Variants of a helical minibinder against an RbsD or FucU transport protein

The target is an RbsD or FucU transport protein from an unclassified Pseudarthrobacter, and the binder is a small helical protein of 86 residues.

Target sequence: MIRGEIKHPGVLAALAGAGHGSKIIITDAHYPVATAIRQGAPVIRLALVAGQPSVPFIAQRIVSNVPIESAELPKVPDEHLPADVHTELQGILGDTPVKWISRDELYERGRSEDIALCIVSGDTRRFGNLILTVGVLRDE

Starting design of the binder: HMSLKTIIIIINIYAIAVKELEKKVKNQGKNEKAESLLEQAQQLLKDGKKAVKKAKKSKNPKKEIKRLEKIIKYVIKFIIRIIKVL

The structures and the outcomes below were all computed, not measured, so every statement about binding is a prediction drawn from a model.

The first variant made two swaps in the starting design, glutamate 39 to lysine on the second helix and phenylalanine 78 to leucine on the third. Should the binder carry both, its affinity for the target was predicted to fall, so the starting design remained the current lead. The contacts cannot say why, because neither the starting design nor the variant settled into a trustworthy position on the target. One swap reversed a charge and the other removed an aromatic ring, and nothing here separates them.

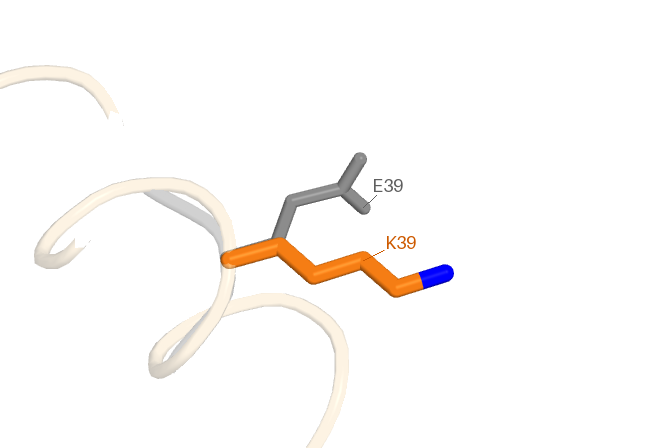
The swap of glutamate 39 to lysine, with the old side chain in gray, the new one in orange and the old binder laid onto the new pose; no target residue is close enough to be drawn. These views use one predicted model apiece and draw its polar contacts as dashes; the text goes by what most predictions agree on, which may be fewer bonds.

The next variant made one swap in the starting design, aspartate 47 to arginine, on the second helix. The interface with the target after this swap was plausibly less stable, and aspartate was kept. Here too the modelled placement was unreliable both before and after, so the result cannot be tied to any particular contact. What the swap did for certain was turn a short, negatively charged side chain into a long, positively charged one.

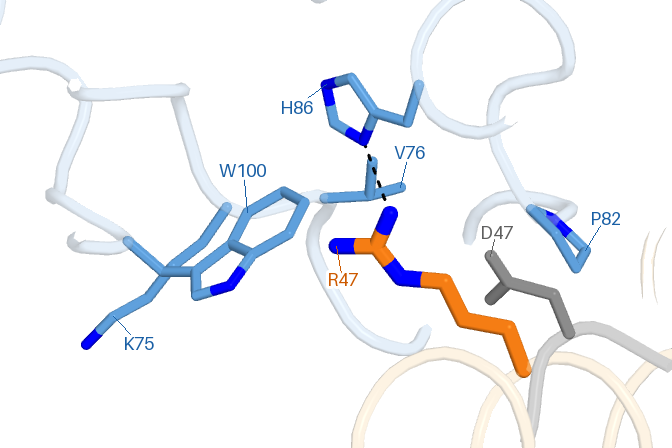
The swap of aspartate 47 to arginine, with the target's Lys75, Val76, Pro82, His86 and Trp100.

Another variant of the starting design paired alanine 51 to leucine, on the second helix, with arginine 81 to tyrosine, near the end of the third. The model said that the pair greatly strengthened the interface with the target, and the double variant became the current lead. The binder now had a defined predicted position. Leu51 rested against the target's Pro82, in a loop, and Tyr81 lay against Gly94 and Asp95, in another loop. A plausible reason is that both new side chains offered more nonpolar surface than alanine or arginine, though the two swaps were never tested apart.

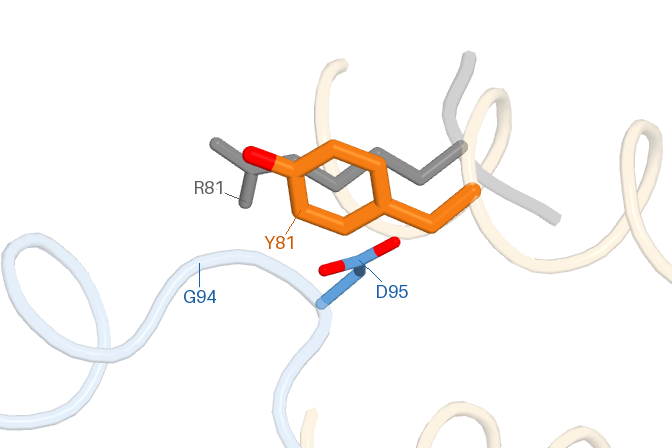
The swap of arginine 81 to tyrosine, with the target's Gly94 and Asp95.

On that lead, a variant combined isoleucine 71 to phenylalanine with tyrosine 81 to phenylalanine, both on the third helix. Should the binder carry the two, its affinity for the target was expected to fall sharply, and neither was kept. In the lead, Ile71 made only marginal contact with the target's Thr87, while Tyr81 covered Gly94 and Asp95. In the variant, the model no longer placed either residue reliably. Phenylalanine 81 differs from tyrosine only in lacking the hydroxyl, so that polar group may matter, but the bulkier ring at 71 could equally be to blame.

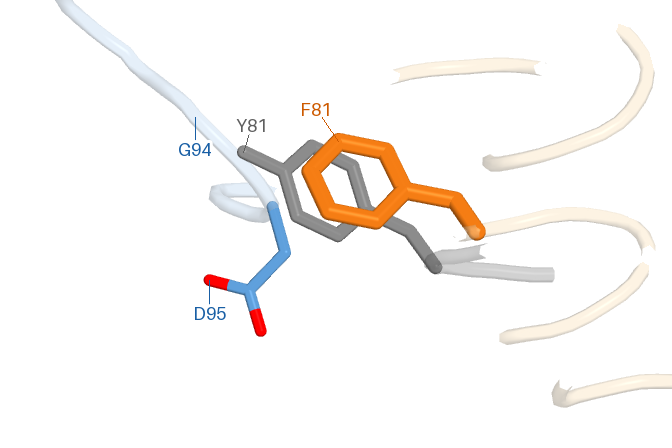
The swap of tyrosine 81 to phenylalanine, with the variant laid onto the earlier design's pose and the target's Gly94 and Asp95 shown.

The following variant changed tyrosine 81 to arginine, restoring the starting residue there while Leu51 stayed. The interface with the target after this swap was plausibly much less stable, so Tyr81 was retained. Arg81 still touched Gly94 and formed a salt bridge with the target's Asp95, and the binder's Lys70 gained salt bridges with Asp84 and Glu88. On the other side of the ledger, Leu37 lost its contact with Asp95. By contacts alone the variant looks respectable, so they do not explain the size of the drop; they do suggest that pairing charges with Asp95 was no substitute for the tyrosine.

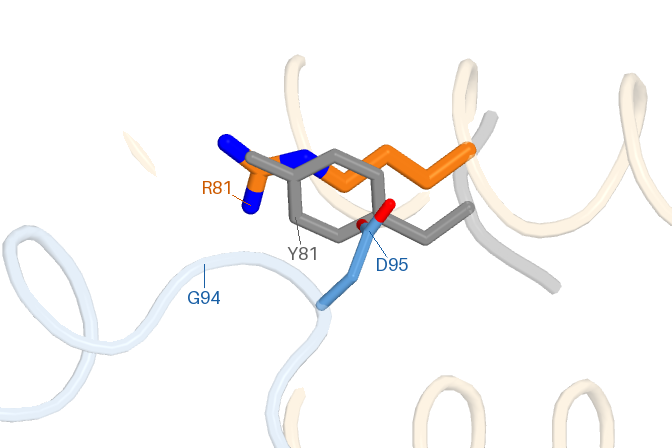
The swap of tyrosine 81 to arginine, with the target's Gly94 and Asp95.

Next, glutamate 64 to tyrosine was joined to isoleucine 71 to arginine, both on the third helix. The model said that this pair strengthened the interface with the target, and both swaps were carried forward in a new current lead. Position 64 had no steady contact with the target before or after. Position 71 changed character: where isoleucine had grazed Thr87, Arg71 formed a salt bridge with the target's Asp84 and hydrogen bonds with Thr87 and with the backbone of Ala83. A positive charge beside an acidic residue is a likely source of the gain, although a contribution from Tyr64 cannot be excluded.

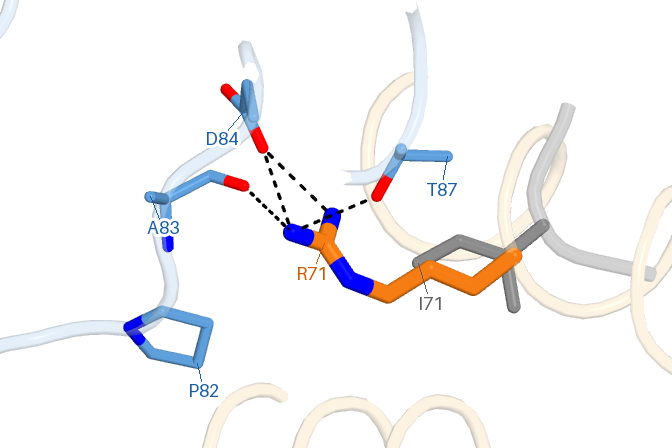
The swap of isoleucine 71 to arginine, with the target's Pro82, Ala83, Asp84 and Thr87.

With that lead in place, a variant took glutamine 40 to threonine on the second helix and tyrosine 81 to histidine on the third. Should the binder carry both, its affinity for the target was predicted to fall steeply, and the lead stood. Gln40 had hydrogen-bonded to the target's Gln90 and lain against Val98; the shorter Thr40 turned to Trp100 instead. His81 kept its contact with Asp95 but lost Gly94. Both replacements are smaller than the residues they displaced, which may have cost coverage, but the two effects cannot be told apart.

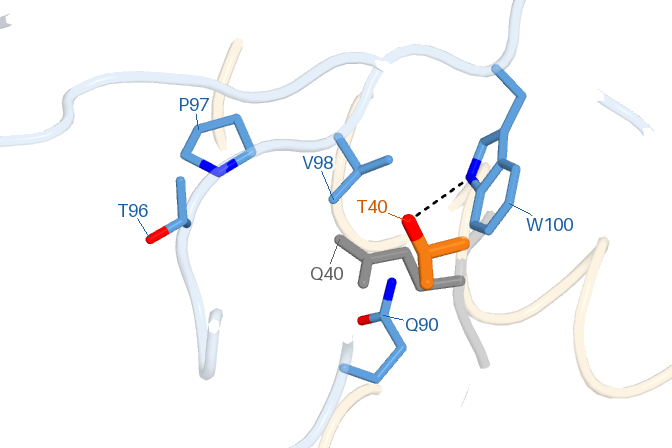
The swap of glutamine 40 to threonine, with the target's Gln90, Thr96, Pro97, Val98 and Trp100.

Another variant brought together glutamate 39 to isoleucine, on the second helix, and lysine 70 to histidine, on the third. The interface with the target after these swaps was plausibly much less stable, and the lead again stayed as it was. Glu39 had rested against Trp100, which lies in a strand of the target, and Lys70 against Thr87, in a helix. The model could not place the variant reliably, so neither new side chain can be assigned a contact. Both swaps removed a charged or strongly basic group, and either might have done the damage.

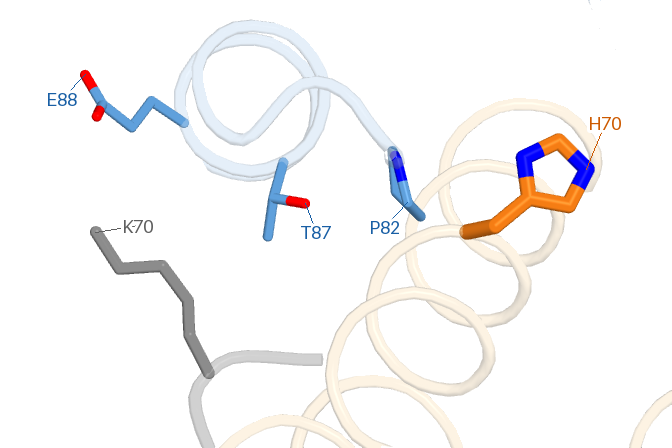
The swap of lysine 70 to histidine, with the variant laid onto the earlier design's pose and the target's Pro82, Thr87 and Glu88 shown.

Tyrosine 81 to arginine was then tried again by itself, this time in the lead that carried Arg71 and Tyr64. The model said that the swap weakened the interface with the target, and tyrosine stayed. Arg81 lay against Gly94 and hydrogen-bonded to its backbone, but the contact that Tyr81 had made with Asp95 was gone. As before, a polar interaction from arginine did not make up for the aromatic side chain, which probably suits this loop better.

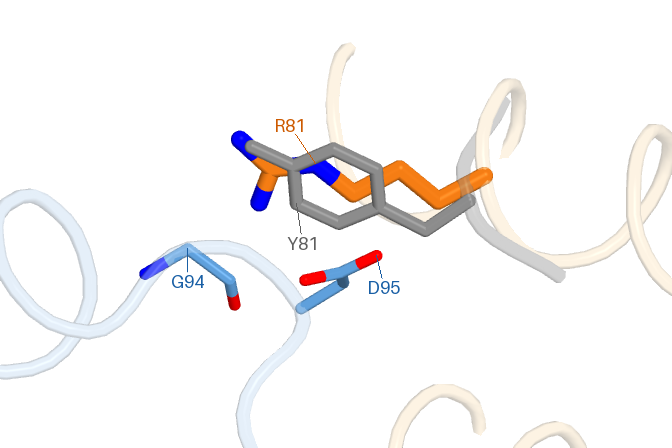
The swap of tyrosine 81 to arginine in the lead carrying Arg71, with the target's Gly94 and Asp95.

A further variant combined aspartate 47 to asparagine with phenylalanine 78 to leucine. Should the binder carry these two, its affinity for the target was expected to fall a long way, and neither was adopted. In the lead, Asp47 sat against Pro82 and Phe78 against Gln90, and the variant had no dependable placement. The first swap removed a negative charge while barely changing size; the second gave up an aromatic ring. Either loss could have mattered.

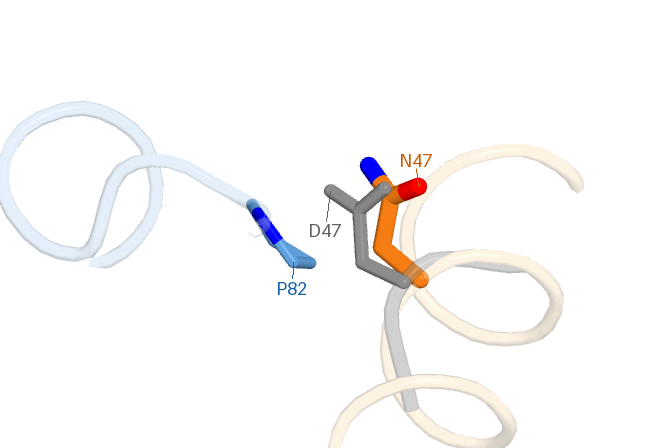
The swap of aspartate 47 to asparagine, with the target's Pro82.

Leucine 37 to methionine, on the second helix, was next paired with tyrosine 74 to lysine, on the third. The interface with the target after this pair was plausibly far less stable, and the lead was unchanged. Leu37 had touched Asp95, and Tyr74 had covered Thr87 and Gly91 on one of the target's helices. Neither contact could be traced in the variant, whose position was uncertain. Replacing an aromatic ring with a flexible charged chain at 74 is the more drastic change, but the pairing leaves the cause open.

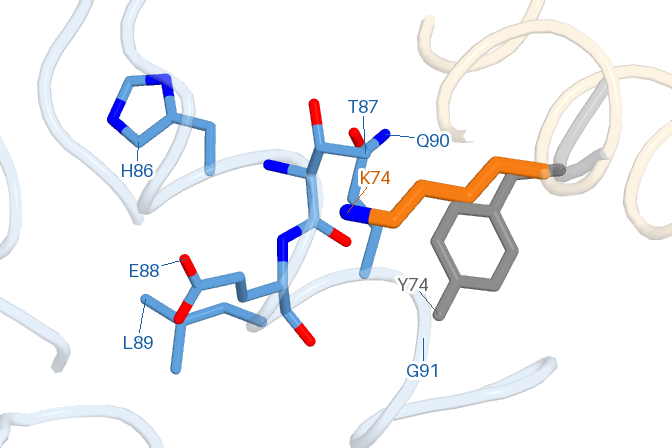
The swap of tyrosine 74 to lysine, with the variant laid onto the earlier design's pose and the target's His86, Thr87, Glu88, Leu89, Gln90 and Gly91 shown.

Two swaps on the second helix followed together, glutamate 39 to aspartate and leucine 51 to phenylalanine. The model said that they greatly weakened the interface with the target, so Glu39 and Leu51 remained. Locally the variant looked sound: Asp39 hydrogen-bonded to Trp100, and Phe51 reached Leu81 as well as Pro82. The losses lay elsewhere, where Leu37 left Asp95, Leu44 left Gln90 and Lys46 gave up its salt bridge with Asp78. The larger ring at 51 may have shifted the helix, but that is only a guess.

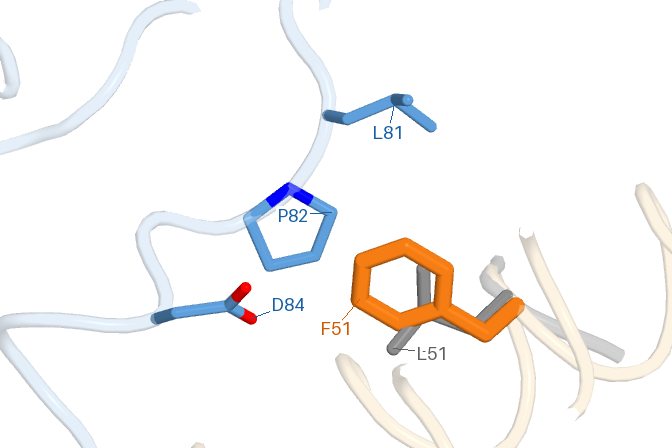
The swap of leucine 51 to phenylalanine, with the target's Leu81, Pro82 and Asp84.

The variant after that joined leucine 37 to tyrosine with tyrosine 81 to lysine. Should the binder carry both, its affinity for the target was predicted to drop markedly, and the lead was kept. Tyr37 stayed against Asp95 and hydrogen-bonded to its backbone, while Lys81 made a salt bridge with Asp95 and a hydrogen bond to the backbone of Gly94. Meanwhile the binder's Lys33 lost its own salt bridge with Asp95. One charge pair may simply have replaced another, with the aromatic contact at 81 forfeited.

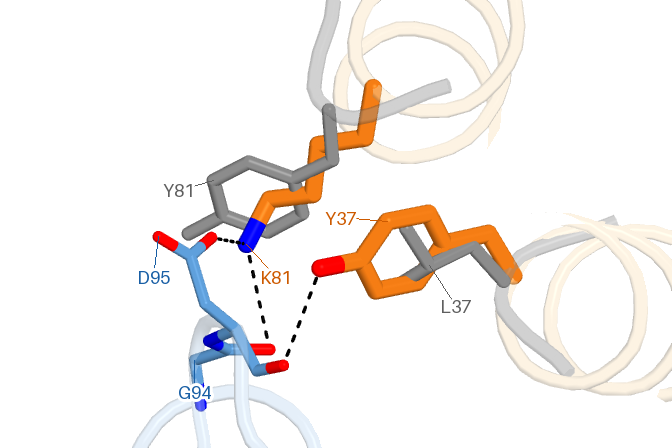
The swaps of tyrosine 81 to lysine and leucine 37 to tyrosine, with the target's Gly94 and Asp95.

Leucine 44 to tyrosine, on the second helix, was then combined with tyrosine 81 to glutamine. The interface with the target after these swaps was plausibly much less stable, and both were dropped. Leu44 had been in contact with Gln90 and Tyr81 with Gly94 and Asp95; in the variant, no reliable position emerged for either replacement. The pair put a bulkier side chain at 44 and removed the aromatic one at 81, and the model does not show which counted more.

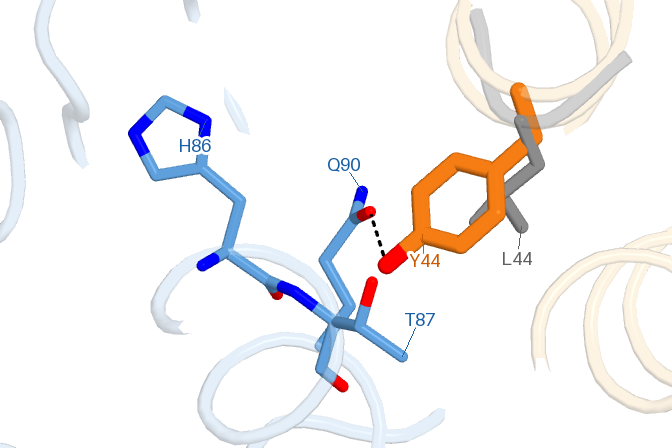
The swap of leucine 44 to tyrosine, with the target's His86, Thr87 and Gln90.

Another pair on the second helix was leucine 37 to phenylalanine with glutamine 40 to asparagine. The model said that these swaps greatly weakened the interface with the target, and the lead held. Phe37 still met Asp95, and Asn40 still touched Val98 and hydrogen-bonded to Gln90 through both side chain and backbone. However, Lys33 lost its salt bridge with Asp95, and Lys70 lost Thr87. Those losses may account for part of the drop, but the direct contacts at 37 and 40 do not.

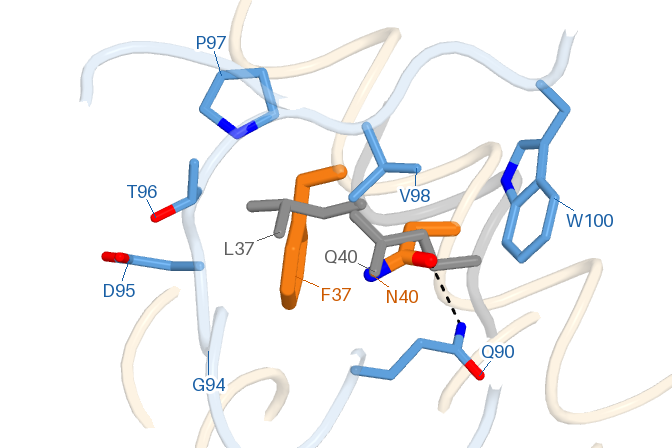
The swaps of glutamine 40 to asparagine and leucine 37 to phenylalanine, with the target's Gln90, Gly94, Asp95, Thr96, Pro97, Val98 and Trp100.

Aspartate 47 to glutamate was then made alone. Should the binder carry this swap, its affinity for the target was predicted to rise, and Glu47 entered the current lead. Asp47 had touched only Pro82. Glu47 covered Leu81 and Pro82, and its side chain hydrogen-bonded to Thr87 and to the backbone of Ala83. The likely reason is extra length with the same negative charge.

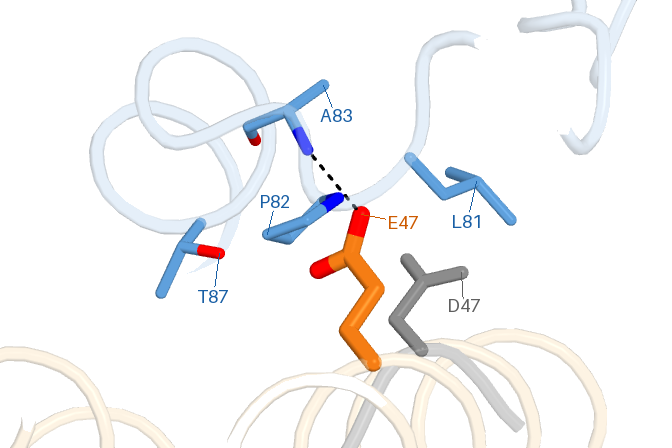
The swap of aspartate 47 to glutamate, with the target's Leu81, Pro82, Ala83 and Thr87.

That last lead was the best design overall, predicted to be far better than the starting one and with a confidently modelled interface. It carries Glu47, Leu51, Tyr64, Arg71 and Tyr81.

Final design of the binder: HMSLKTIIIIINIYAIAVKELEKKVKNQGKNEKAESLLEQAQQLLKEGKKLVKKAKKSKNPKKYIKRLEKRIKYVIKFIIYIIKVL

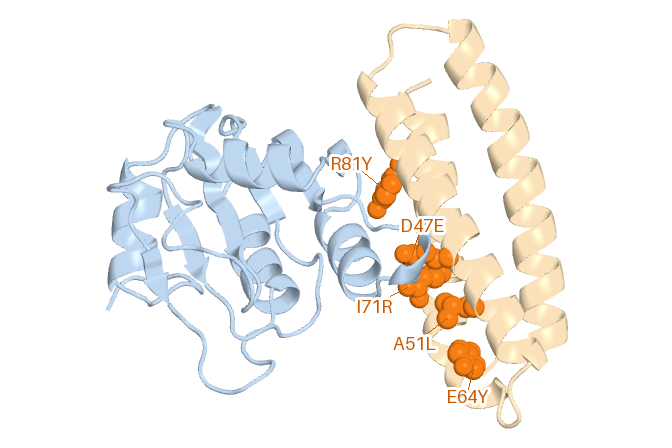
The whole final complex, with the target in pale blue, the binder in pale orange and the side chains that differ from the start as orange spheres.

Taken together, the predictions favor a binder that lays its second and third helices across the target's loops at 81 to 83 and 94 to 97, the helix around Thr87 and Gln90, and the strand residues Val98 and Trp100. The clearest lesson is at position 81, which wants tyrosine against Gly94 and Asp95. Arginine was predicted to be worse both times it was tried alone, even when it paired with Asp95, and phenylalanine, histidine, lysine and glutamine all appeared in losing pairs. Position 47 wants glutamate, long enough to reach Ala83 and Thr87 and still negative; arginine there was unfavorable in the starting design.

Other preferences are less certain because the swaps came in pairs. Position 71 appears to want arginine, close to Asp84 and Thr87, and position 51 a leucine against Pro82. Leucine at 37 and 44, glutamine at 40, glutamate at 39, lysine at 70, tyrosine at 74 and phenylalanine at 78 are best left alone, since every variant that altered them was predicted to do worse. Lys33 and Lys46, which pair with Asp95 and Asp78, also deserve protection, though neither was itself varied. What the predictions advise against is giving up the aromatic contact at 81 for a charge, or judging a swap by its own new contacts without checking what its neighbors have lost.